# Mutations in an antibody Fv against the FKBP-type PPIase domain of Finegoldia magna trigger factor

Target sequence: NDTVSINFKGFVDDKAFDGGEAEDYELVLGSHTFIPGFEEQIVGHNAGDEFDVNVKFPEDYHEDSLKGKDAKFECKINSIKEKVLP

Starting Fv: VH: QVQLQQSGPGLVKPSQTLSLTCGISGDSVSRRYMAWNWLRQSPSRGLEWLGRTYYSSSWHNDYAVSMKSRITINPDTSRNQFSLQLNSVTPEDTAVYYCARSPSDLLFPRSVNFDVWGRGTLVTVSS VL: QSVLTQPPSASGTPGQRVTISCSGSSSNIRSFFVNWYQQVPGKPPKLLIYYSKSRASGVSDRFSGSKSGTSASLAISGLQSEDEADYYCEAFDQSLDSHVFGGGTKLTVL

In silico complex, binder last:
């Protein structure tokens, strides 16, 4: 349930794709709203870590160029904040 | 080609419920990774997002915090449409109301765009 | 009051380049993509730019978007008379849990 500030840049077939990158994005762990497999690969990393995340877009995704494709995200954790919600 | 067709009354009395319907052609209201939105536009407040409905394992709604106490958005899969109900209207609710489609992105589920819009329905709230 | 701030008007002559600014905050533009919409009088908004810099299908490459920090910009090069319209920026705001729009910029082509 922690909030992670993360930079990431995604690649499909070794090419960066539009909408696949972010800086200082706040991701709430445990929300399960992000692409399947992504959150699980962040667990165990610390602030300042740089690592790859490998996931697969669903076959029925809305974007034709991404449907069923394997994607690699180059990630960096900027900070980790404990949950502050009521 | 996706098209959104709005219907509903253009005049509503204060304290009553504003009801609008948006029909969908060329897509499905239950299509995965798509969301169905209501917005409105007035001279005094400009463009405002009101809320959305979408299907992801079950039906979900997200409403603007300012609207949560008065708003309901419902899908109708049998007619391939979705509706807006806004309770207890006042003249401040007078606006052009739009329905719009947005992708329900797996990377940015809340940071999306409105890629298809209905033509708009002017709703006037007055006695 | 709009959460995102745009100049209320902008102008240029045919062939010129014009930019329209959009100023936000750490709760919106800093963290989330900016979208831009064009609205011709009497019509609904039309998506021009999404993901801060990607052009929507059928949109001329004369339109470009950019984002830096808490601000975004829409640039229109080779200005044409049909570019006369209202332009809105939009982003998700996490503190309001809502999509927010700028107040709009009325572009006049002189």
């Amino acid at each position: 349930n922690d909030t992670v500030s993360i930079n990431f840049k995604g690649f499909v077939d070794d090419k960066a794709f539009d909408g696949g990158e972010a800086e200082d994005y706040e991701l709430v762990l445990g929300s399960h709203t992000f692409i399947p497999g992504f959150e699980e690969q962040i667990v165990g990393h610390n602030a300042g870590d740089e690592f790859d995340v490998n996931v697969k877009f669903p076959e029925d995704y809305h974007e034709d160029s991404l449907k069923g494709k394997d994607a690699k995200f180059e990630c960096k954790i900027n900070s980790i904040k404990e949950k502050v919600l009521p | 080609q996706v098209q959104l067709q709005q219907s509903g009354p253009g005049l509503v009395k204060p304290s009553q419920t504003l009801s609008l319907t948006c029909g969908i052609s060329g897509d499905s209201v239950s299509r995965r990774y798509m969301a169905w939105n209501w917005l409105r536009q007035s001279p005094s407040r400009g463009l405002e997002w009101l809320g959305r409905t979408y299907y992801s394992s079950s039906w979900h709604n997200d409403y603007a915090v300012s609207m949560k106490s008065r708003i309901t958005i419902n899908p109708d899969t049998s007619r391939n449409q979705f509706s807006l109900q806004l309770n207890s209207v006042t003249p401040e609710d007078t606006a052009v109301y739009y329905c719009a489609r947005s992708p329900s992105d797996l990377l940015f589920p809340r940071s999306v765009n409105f890629d298809v819009w209905g033509r708009g329905t002017l709703v006037t709230v007055s006695s | 009051q709009s959460v995102l701030t745009q100049p209320p008007s902008a102008s240029g002559t045919p062939g010129q380049r014009v930019t329209i600014s959009c100023s936000g905050s750490s709760s919106n533009i800093r963290s989330f993509f900016v979208n831009w919409y064009q609205q011709v009088p009497g019509k609904p908004p039309k998506l021009l730019i999404y993901y801060s810099k990607s052009r929507a299908s059928g949109v001329s490459d004369r339109f470009s978007g950019s984002k830096s920090g808490t601000s975004a910009s829409l640039a229109i090069s080779g200005l044409q008379s049909e570019d006369e319209a209202d332009y809105y920026c939009e982003a998700f705001d996490q503190s309001l849990d809502s999509h927010v729009f700028g107040g709009g910029t009325k572009l006049t082509v002189l």

The site on trigger factor is a hydrophobic patch, including Phe8, Tyr25, Phe34, Ile35 and Phe73, bordered by loops carrying Asp18, Asp60, Tyr61 and His62. Heavy-chain CDR-H3 covers the patch, while CDR-H1, CDR-L1 and CDR-L2 meet its edges. Numbering is sequential along each chain and follows no antibody scheme. All structures and binding outcomes here are computed predictions, not measurements.

## Design 1: heavy-chain p.Asp105Gln/p.Leu106Phe/p.Leu107Phe, light-chain p.Ser54Phe

In CDR-H3, Asp105 hydrogen-bonds to target Tyr61, Leu106 contacts target Ile35, Pro58 and Tyr61, and Leu107 meets target Phe34, Ile35 and Phe73. Light-chain Ser54 hydrogen-bonds to target Asp18. Predicted binding is reduced relative to the start. No reliable pose emerges, so contacts cannot explain why.

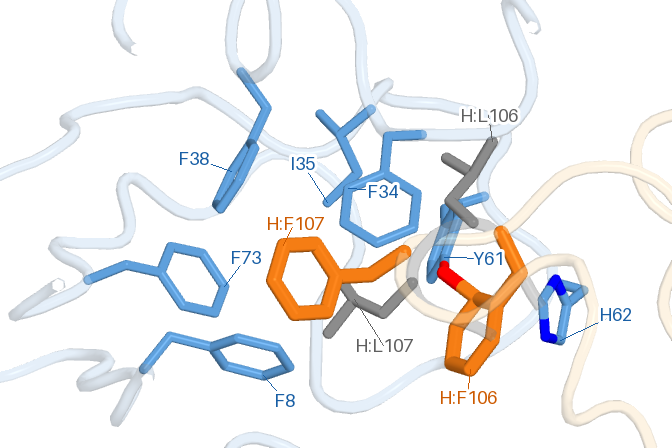
Heavy-chain p.Leu106Phe/p.Leu107Phe near target Phe34, Ile35 and Tyr61, with old side chains gray, new ones orange and target residues blue. In every panel, a dashed line is a polar contact in that particular model; a bond that most other predictions lack is treated as absent in the text.

## Design 2: heavy-chain p.Ser104Leu/p.Leu106Phe

Heavy-chain Ser104 only grazes target His62, while heavy-chain Leu106 shares a backbone hydrogen bond with target Ile35. The pair is predicted to improve binding and is carried forward. Leu104 rests against target Phe34 and bonds through its backbone to His62. Phe106 keeps the leucine's partners, adds target Phe34 and Phe57, and moves the backbone bond to Phe34. Greater hydrophobic burial probably helps.

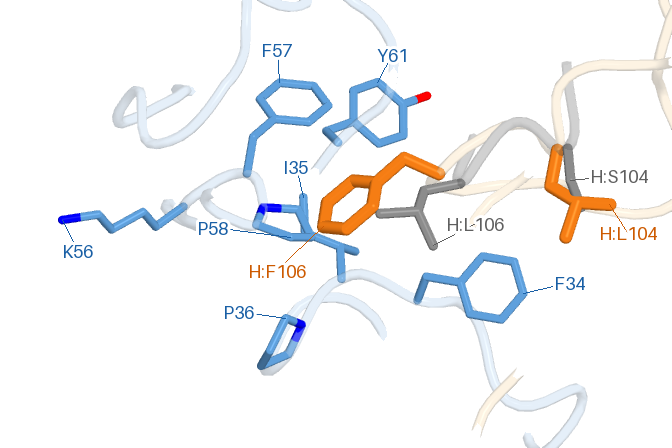
Heavy-chain p.Ser104Leu/p.Leu106Phe with target Phe34, Ile35, Phe57 and Tyr61.

## Design 3: heavy-chain p.Phe106Asp, light-chain p.Tyr51Leu

Heavy-chain Phe106 lies among hydrophobic residues, and light-chain Tyr51 in CDR-L2 covers target Asp18 and Gly19. The modelled interaction gets much weaker than in design 2. The Fv cannot be placed with confidence; the cost of burying a carboxylate is a plausible cause.

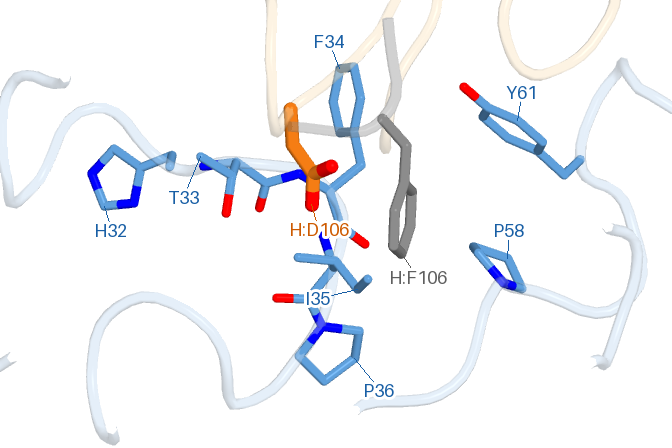
Heavy-chain p.Phe106Asp, overlaid on the earlier pose, near target Phe34, Ile35 and Tyr61.

## Design 4: heavy-chain p.Leu104Lys/p.Pro109Val

Both original CDR-H3 residues lean on target Phe34. Replacing them is predicted to be very harmful. Lys104 merely brushes target His62, and Val109 skims target Thr33, Phe34 and Ile35, suggesting that looser packing around Phe34 is costly.

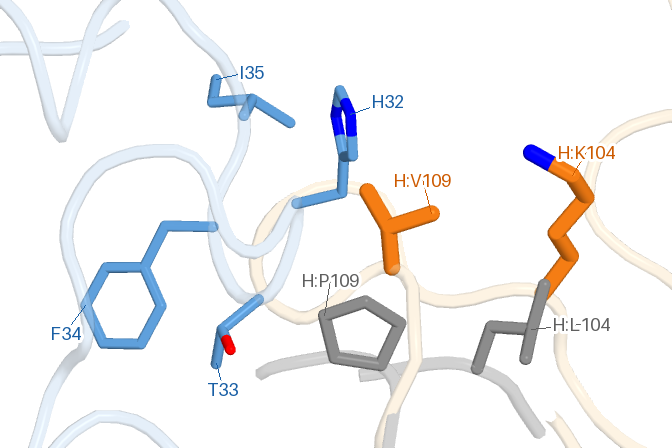
Heavy-chain p.Leu104Lys/p.Pro109Val beside target Thr33, Phe34 and Ile35.

## Design 5: heavy-chain p.Phe106Arg, light-chain p.Ser31Ala/p.Phe32Asn/p.Phe33Gly

Heavy-chain Phe106 occupies the patch. In CDR-L1, Ser31 hydrogen-bonds to target Glu26, and both phenylalanines contact target Tyr25. Predicted binding is sharply reduced. The new residues make marginal contact at most, although light-chain Arg30 gains a salt bridge to target Asp24. Lost aromatic packing probably contributes.

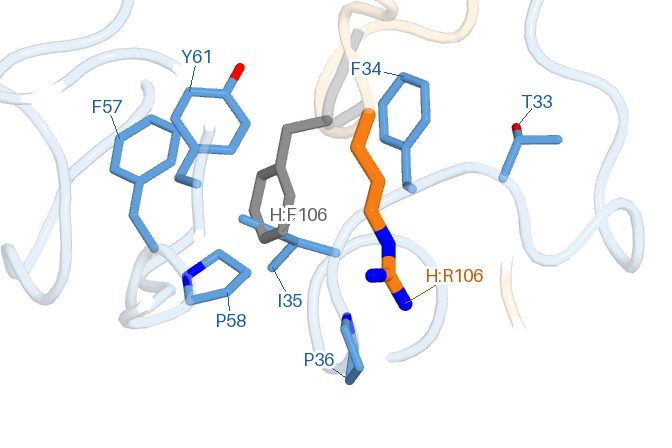
Heavy-chain p.Phe106Arg with target Phe34, Ile35 and Tyr61.

## Design 6: heavy-chain p.Leu104Phe/p.Asp105Glu/p.Phe106Lys/p.Leu107His

In this CDR-H3 stretch, Leu104 and Phe106 press on target Phe34, Asp105 makes glancing contact, and Leu107 reaches target Ile35, Phe38 and Phe73. The combination is predicted to impair binding severely. Its pose is uncertain, but lysine and histidine seem poor matches for this nonpolar surface.

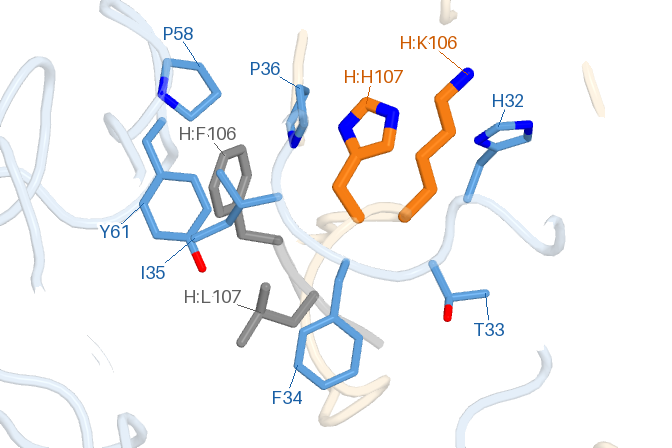
Heavy-chain p.Phe106Lys/p.Leu107His near target Phe34, Ile35 and Pro58.

## Design 7: heavy-chain p.Tyr54Ile, light-chain p.Ser31Met

Heavy-chain Tyr54 in CDR-H2 grazes target Phe34, while light-chain Ser31 bonds to target Glu26 through backbone and side chain. The modelled interaction gets weaker, leaving design 2 the best design so far. Ile54 has no stable partner and Met31 loses the serine's hydrogen bonds. Light-chain Phe32 and Ser54 also release target Tyr25 and Asp18, respectively, so a loosened light chain may be responsible.

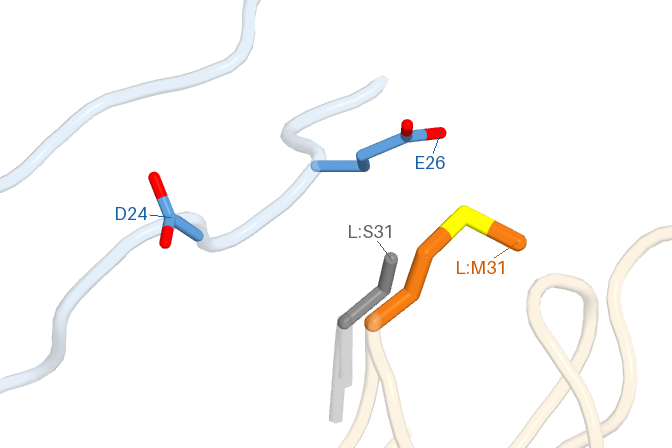
Light-chain p.Ser31Met beside target Asp24 and Glu26.

## Design 8: heavy-chain p.Pro109Arg/p.Arg110Ala

Heavy-chain Pro109 sits against target Phe34, and its neighbour Arg110 makes no lasting contact. Predicted binding is improved, and this becomes the best design so far. The pose shifts: Arg109 lies along target Tyr25 and hydrogen-bonds to the Glu26 backbone, while Ala110 stays unengaged. Heavy-chain Phe106 trades packing against target Pro58 and Tyr61 for Phe8 and Phe73, and heavy-chain Leu107 gains target Tyr25. Removing proline's constraint while adding a hydrogen-bond donor may seat the loop better, though neither mutation is tested alone.

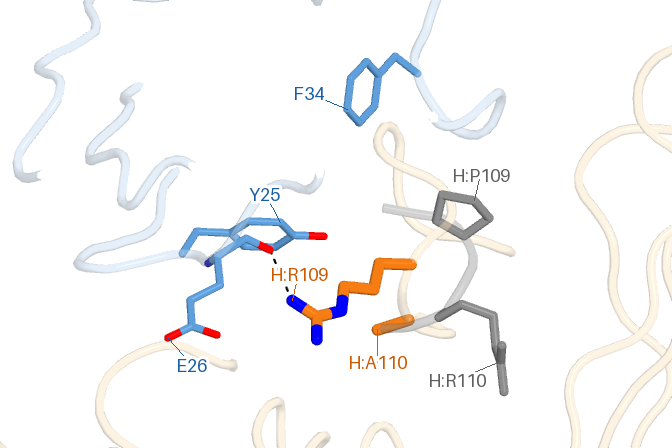
Heavy-chain p.Pro109Arg/p.Arg110Ala with target Tyr25, Glu26 and Phe34.

## Design 9: heavy-chain p.Tyr54Trp/p.Leu107Met

Heavy-chain Tyr54 now skims target Thr33, and heavy-chain Leu107 contacts target Phe8, Tyr25, Phe34 and Phe38. Predicted binding is essentially unchanged, so design 8 is retained. Trp54 finds no steady partner, while Met107 reproduces the leucine's contacts, as might be expected of a flexible hydrophobic residue of similar size.

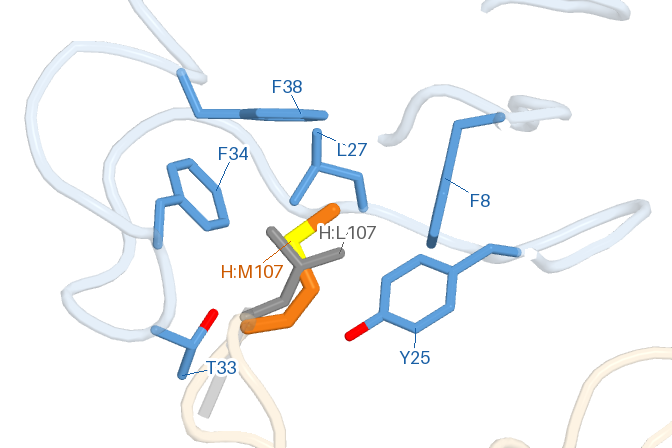
Heavy-chain p.Leu107Met among target Phe8, Tyr25, Phe34 and Phe38.

## Design 10: heavy-chain p.Tyr33Trp, light-chain p.Phe33Leu/p.Tyr51Asn/p.Gln94Asp

Heavy-chain Tyr33 in CDR-H1 covers target Pro58, Asp60 and Tyr61. Light-chain Phe33 and Tyr51 meet target Gly19, and Gln94 in CDR-L3 bonds to the target backbone at Asp24 and Glu26. These mutations are predicted to be strongly harmful. Trp33 still engages the target, at Ile35, Pro36, Pro58 and Asp60, but the light-chain replacements largely disengage. That seems the likelier cause, especially as aspartate cannot donate glutamine's hydrogen bonds and faces acidic residues.

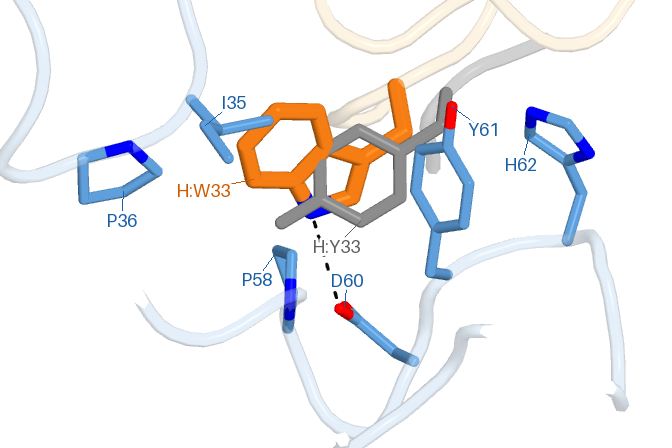
Heavy-chain p.Tyr33Trp near target Ile35, Pro36, Pro58 and Asp60.

## Design 11: heavy-chain p.Leu104Asp, light-chain p.Phe32Trp

Heavy-chain Leu104 bonds through its backbone to target His62, and light-chain Phe32 contacts target Tyr25. The modelled interaction gets far weaker. Both contacts persist, so they do not explain the drop. Indirect effects may contribute: heavy-chain Leu107 loses target Phe8, and light-chain Gln94 loses its bond to target Glu26.

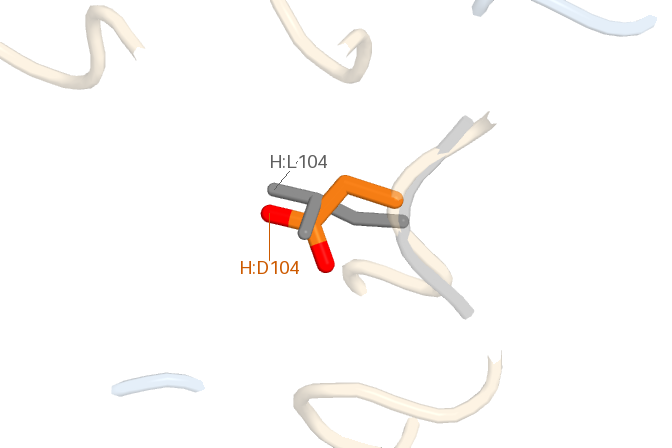
Heavy-chain p.Leu104Asp, with no target residue near enough to be drawn.

## Design 12: heavy-chain p.Phe106Tyr, light-chain p.Phe33Trp

Heavy-chain Phe106 nestles among target Phe8, Ile35, Phe38, Phe57 and Phe73, while light-chain Phe33 rests on target Gly19. The pair is predicted to impair binding. Tyr106 gives up target Phe8, Phe38 and Phe73 and lies against Tyr61, Trp33 loses steady contact, and heavy-chain Arg109 loses its bond to target Glu26. The added hydroxyl may resist burial, or the larger indole may fit poorly.

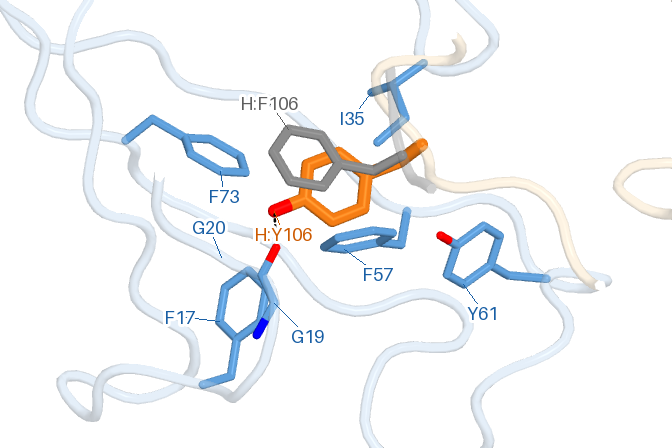
Heavy-chain p.Phe106Tyr with target Ile35, Phe57, Tyr61 and Phe73.

## Design 13: heavy-chain p.Ser57Asp/p.Ser58Glu/p.Leu107Phe, light-chain p.Phe32Asn

The CDR-H2 serines have no stable partners, heavy-chain Leu107 sits among the target's aromatic rings, and light-chain Phe32 touches target Tyr25. Together the mutations are predicted to be helpful, and this replaces design 8 as the best design so far. Phe107 contacts target Phe8, Tyr25, Phe38 and, newly, Leu27, although heavy-chain Phe106 loses its bond to target Tyr61. Because the new acidic residues stay unengaged and Asn32 only grazes target Tyr25, the added ring is a plausible but unproven source of the gain. The same mutation appears in design 1 with different neighbours, so context may matter.

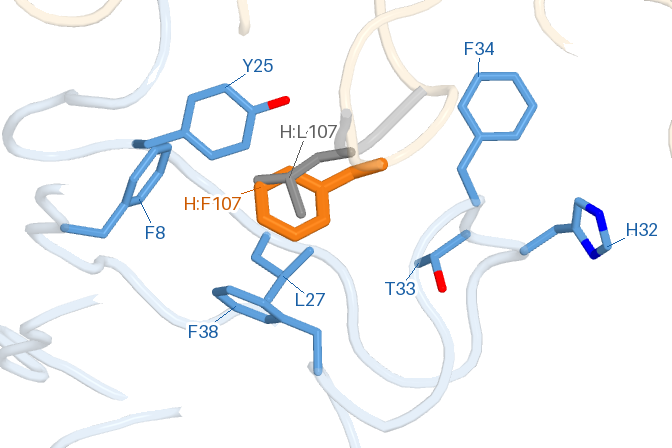
Heavy-chain p.Leu107Phe among target Phe8, Tyr25, Leu27 and Phe38.

## Design 14: heavy-chain p.Arg31Ser/p.Arg109Gly

Arg31 in CDR-H1 brushes target His62, and heavy-chain Arg109 bonds to the backbone of target Glu26. Predicted binding is greatly reduced. Ser31 makes no lasting contact, Gly109 lacks the hydrogen bond, and heavy-chain Phe106 and Phe107 lose target Phe8 and Tyr25, respectively. Despite new contacts elsewhere, swapping an anchor for flexible glycine probably unsettles the loop. Less positive charge near an acidic target may also count.

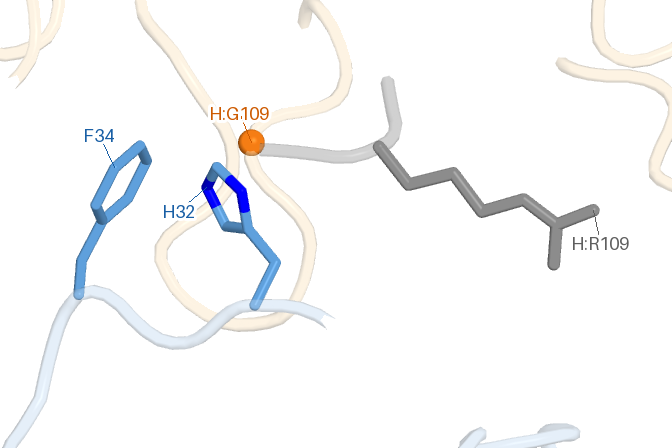
Heavy-chain p.Arg109Gly near target His32 and Phe34, with the earlier binder overlaid on the new pose.

## Design 15: light-chain p.Phe33Ile/p.Gln94Asn

Light-chain Phe33 covers target Gly19 and Glu21, and light-chain Gln94 bonds to the backbone of target Asp24 and Glu26. The modelled interaction gets weaker. Ile33 disengages, and Asn94 touches target Glu26 without those hydrogen bonds. The shorter amide probably falls short, and branched isoleucine may cover the loop less well than a flat ring.

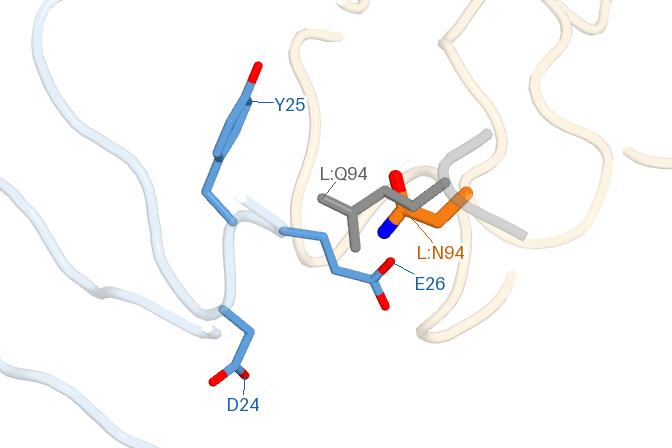
Light-chain p.Gln94Asn beside target Asp24, Tyr25 and Glu26.

## The resulting Fv

Design 13 is the best overall, with predicted binding much improved over the start and a confidently modelled interface. It carries heavy-chain p.Ser57Asp/p.Ser58Glu/p.Ser104Leu/p.Leu106Phe/p.Leu107Phe/p.Pro109Arg/p.Arg110Ala and light-chain p.Phe32Asn.

Final Fv: VH: QVQLQQSGPGLVKPSQTLSLTCGISGDSVSRRYMAWNWLRQSPSRGLEWLGRTYYSDEWHNDYAVSMKSRITINPDTSRNQFSLQLNSVTPEDTAVYYCARSPLDFFFRASVNFDVWGRGTLVTVSS VL: QSVLTQPPSASGTPGQRVTISCSGSSSNIRSNFVNWYQQVPGKPPKLLIYYSKSRASGVSDRFSGSKSGTSASLAISGLQSEDEADYYCEAFDQSLDSHVFGGGTKLTVL

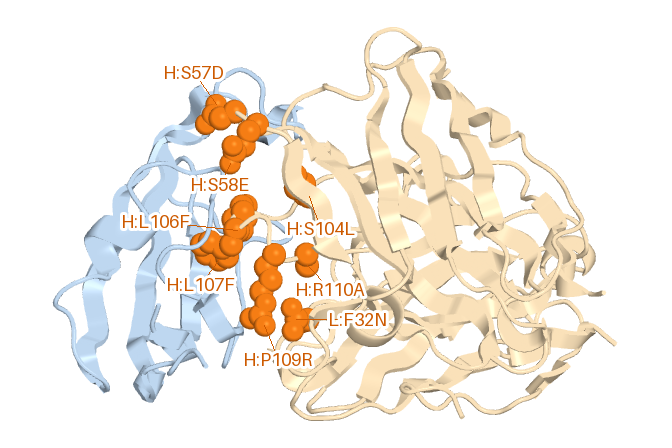
The whole final complex, with the target pale blue, the binder pale orange and side chains that differ from the start as orange spheres.

## What this target wants from a binder

Every design combines mutations, so preferences at single positions are inferences. The predictions favor a hydrophobic CDR-H3 tip: phenylalanine at heavy-chain 106 against target Phe8, Ile35 and Phe73, and phenylalanine at heavy-chain 107 against target Phe8, Tyr25, Leu27 and Phe38, where leucine and methionine also fit. They also favor heavy-chain Leu104, and heavy-chain Arg109 reaching the backbone of target Glu26.

Around this core, they favor hydrogen-bond donors of suitable length, light-chain Ser31 and Gln94, along the target backbone from Glu23 to Glu26, and flat rings, light-chain Phe33 and Tyr51, over target Gly19. Heavy-chain Tyr33 covers target Pro58 and Tyr61, while heavy-chain Arg32 and light-chain Arg30 form salt bridges with the acidic rim.

The predictions argue against charge at heavy-chain 104 or 106, polar groups on the hydrophobic tip, valine or glycine at heavy-chain 109, and reshaping the light-chain residues that hold the target's backbone and its Gly19 loop.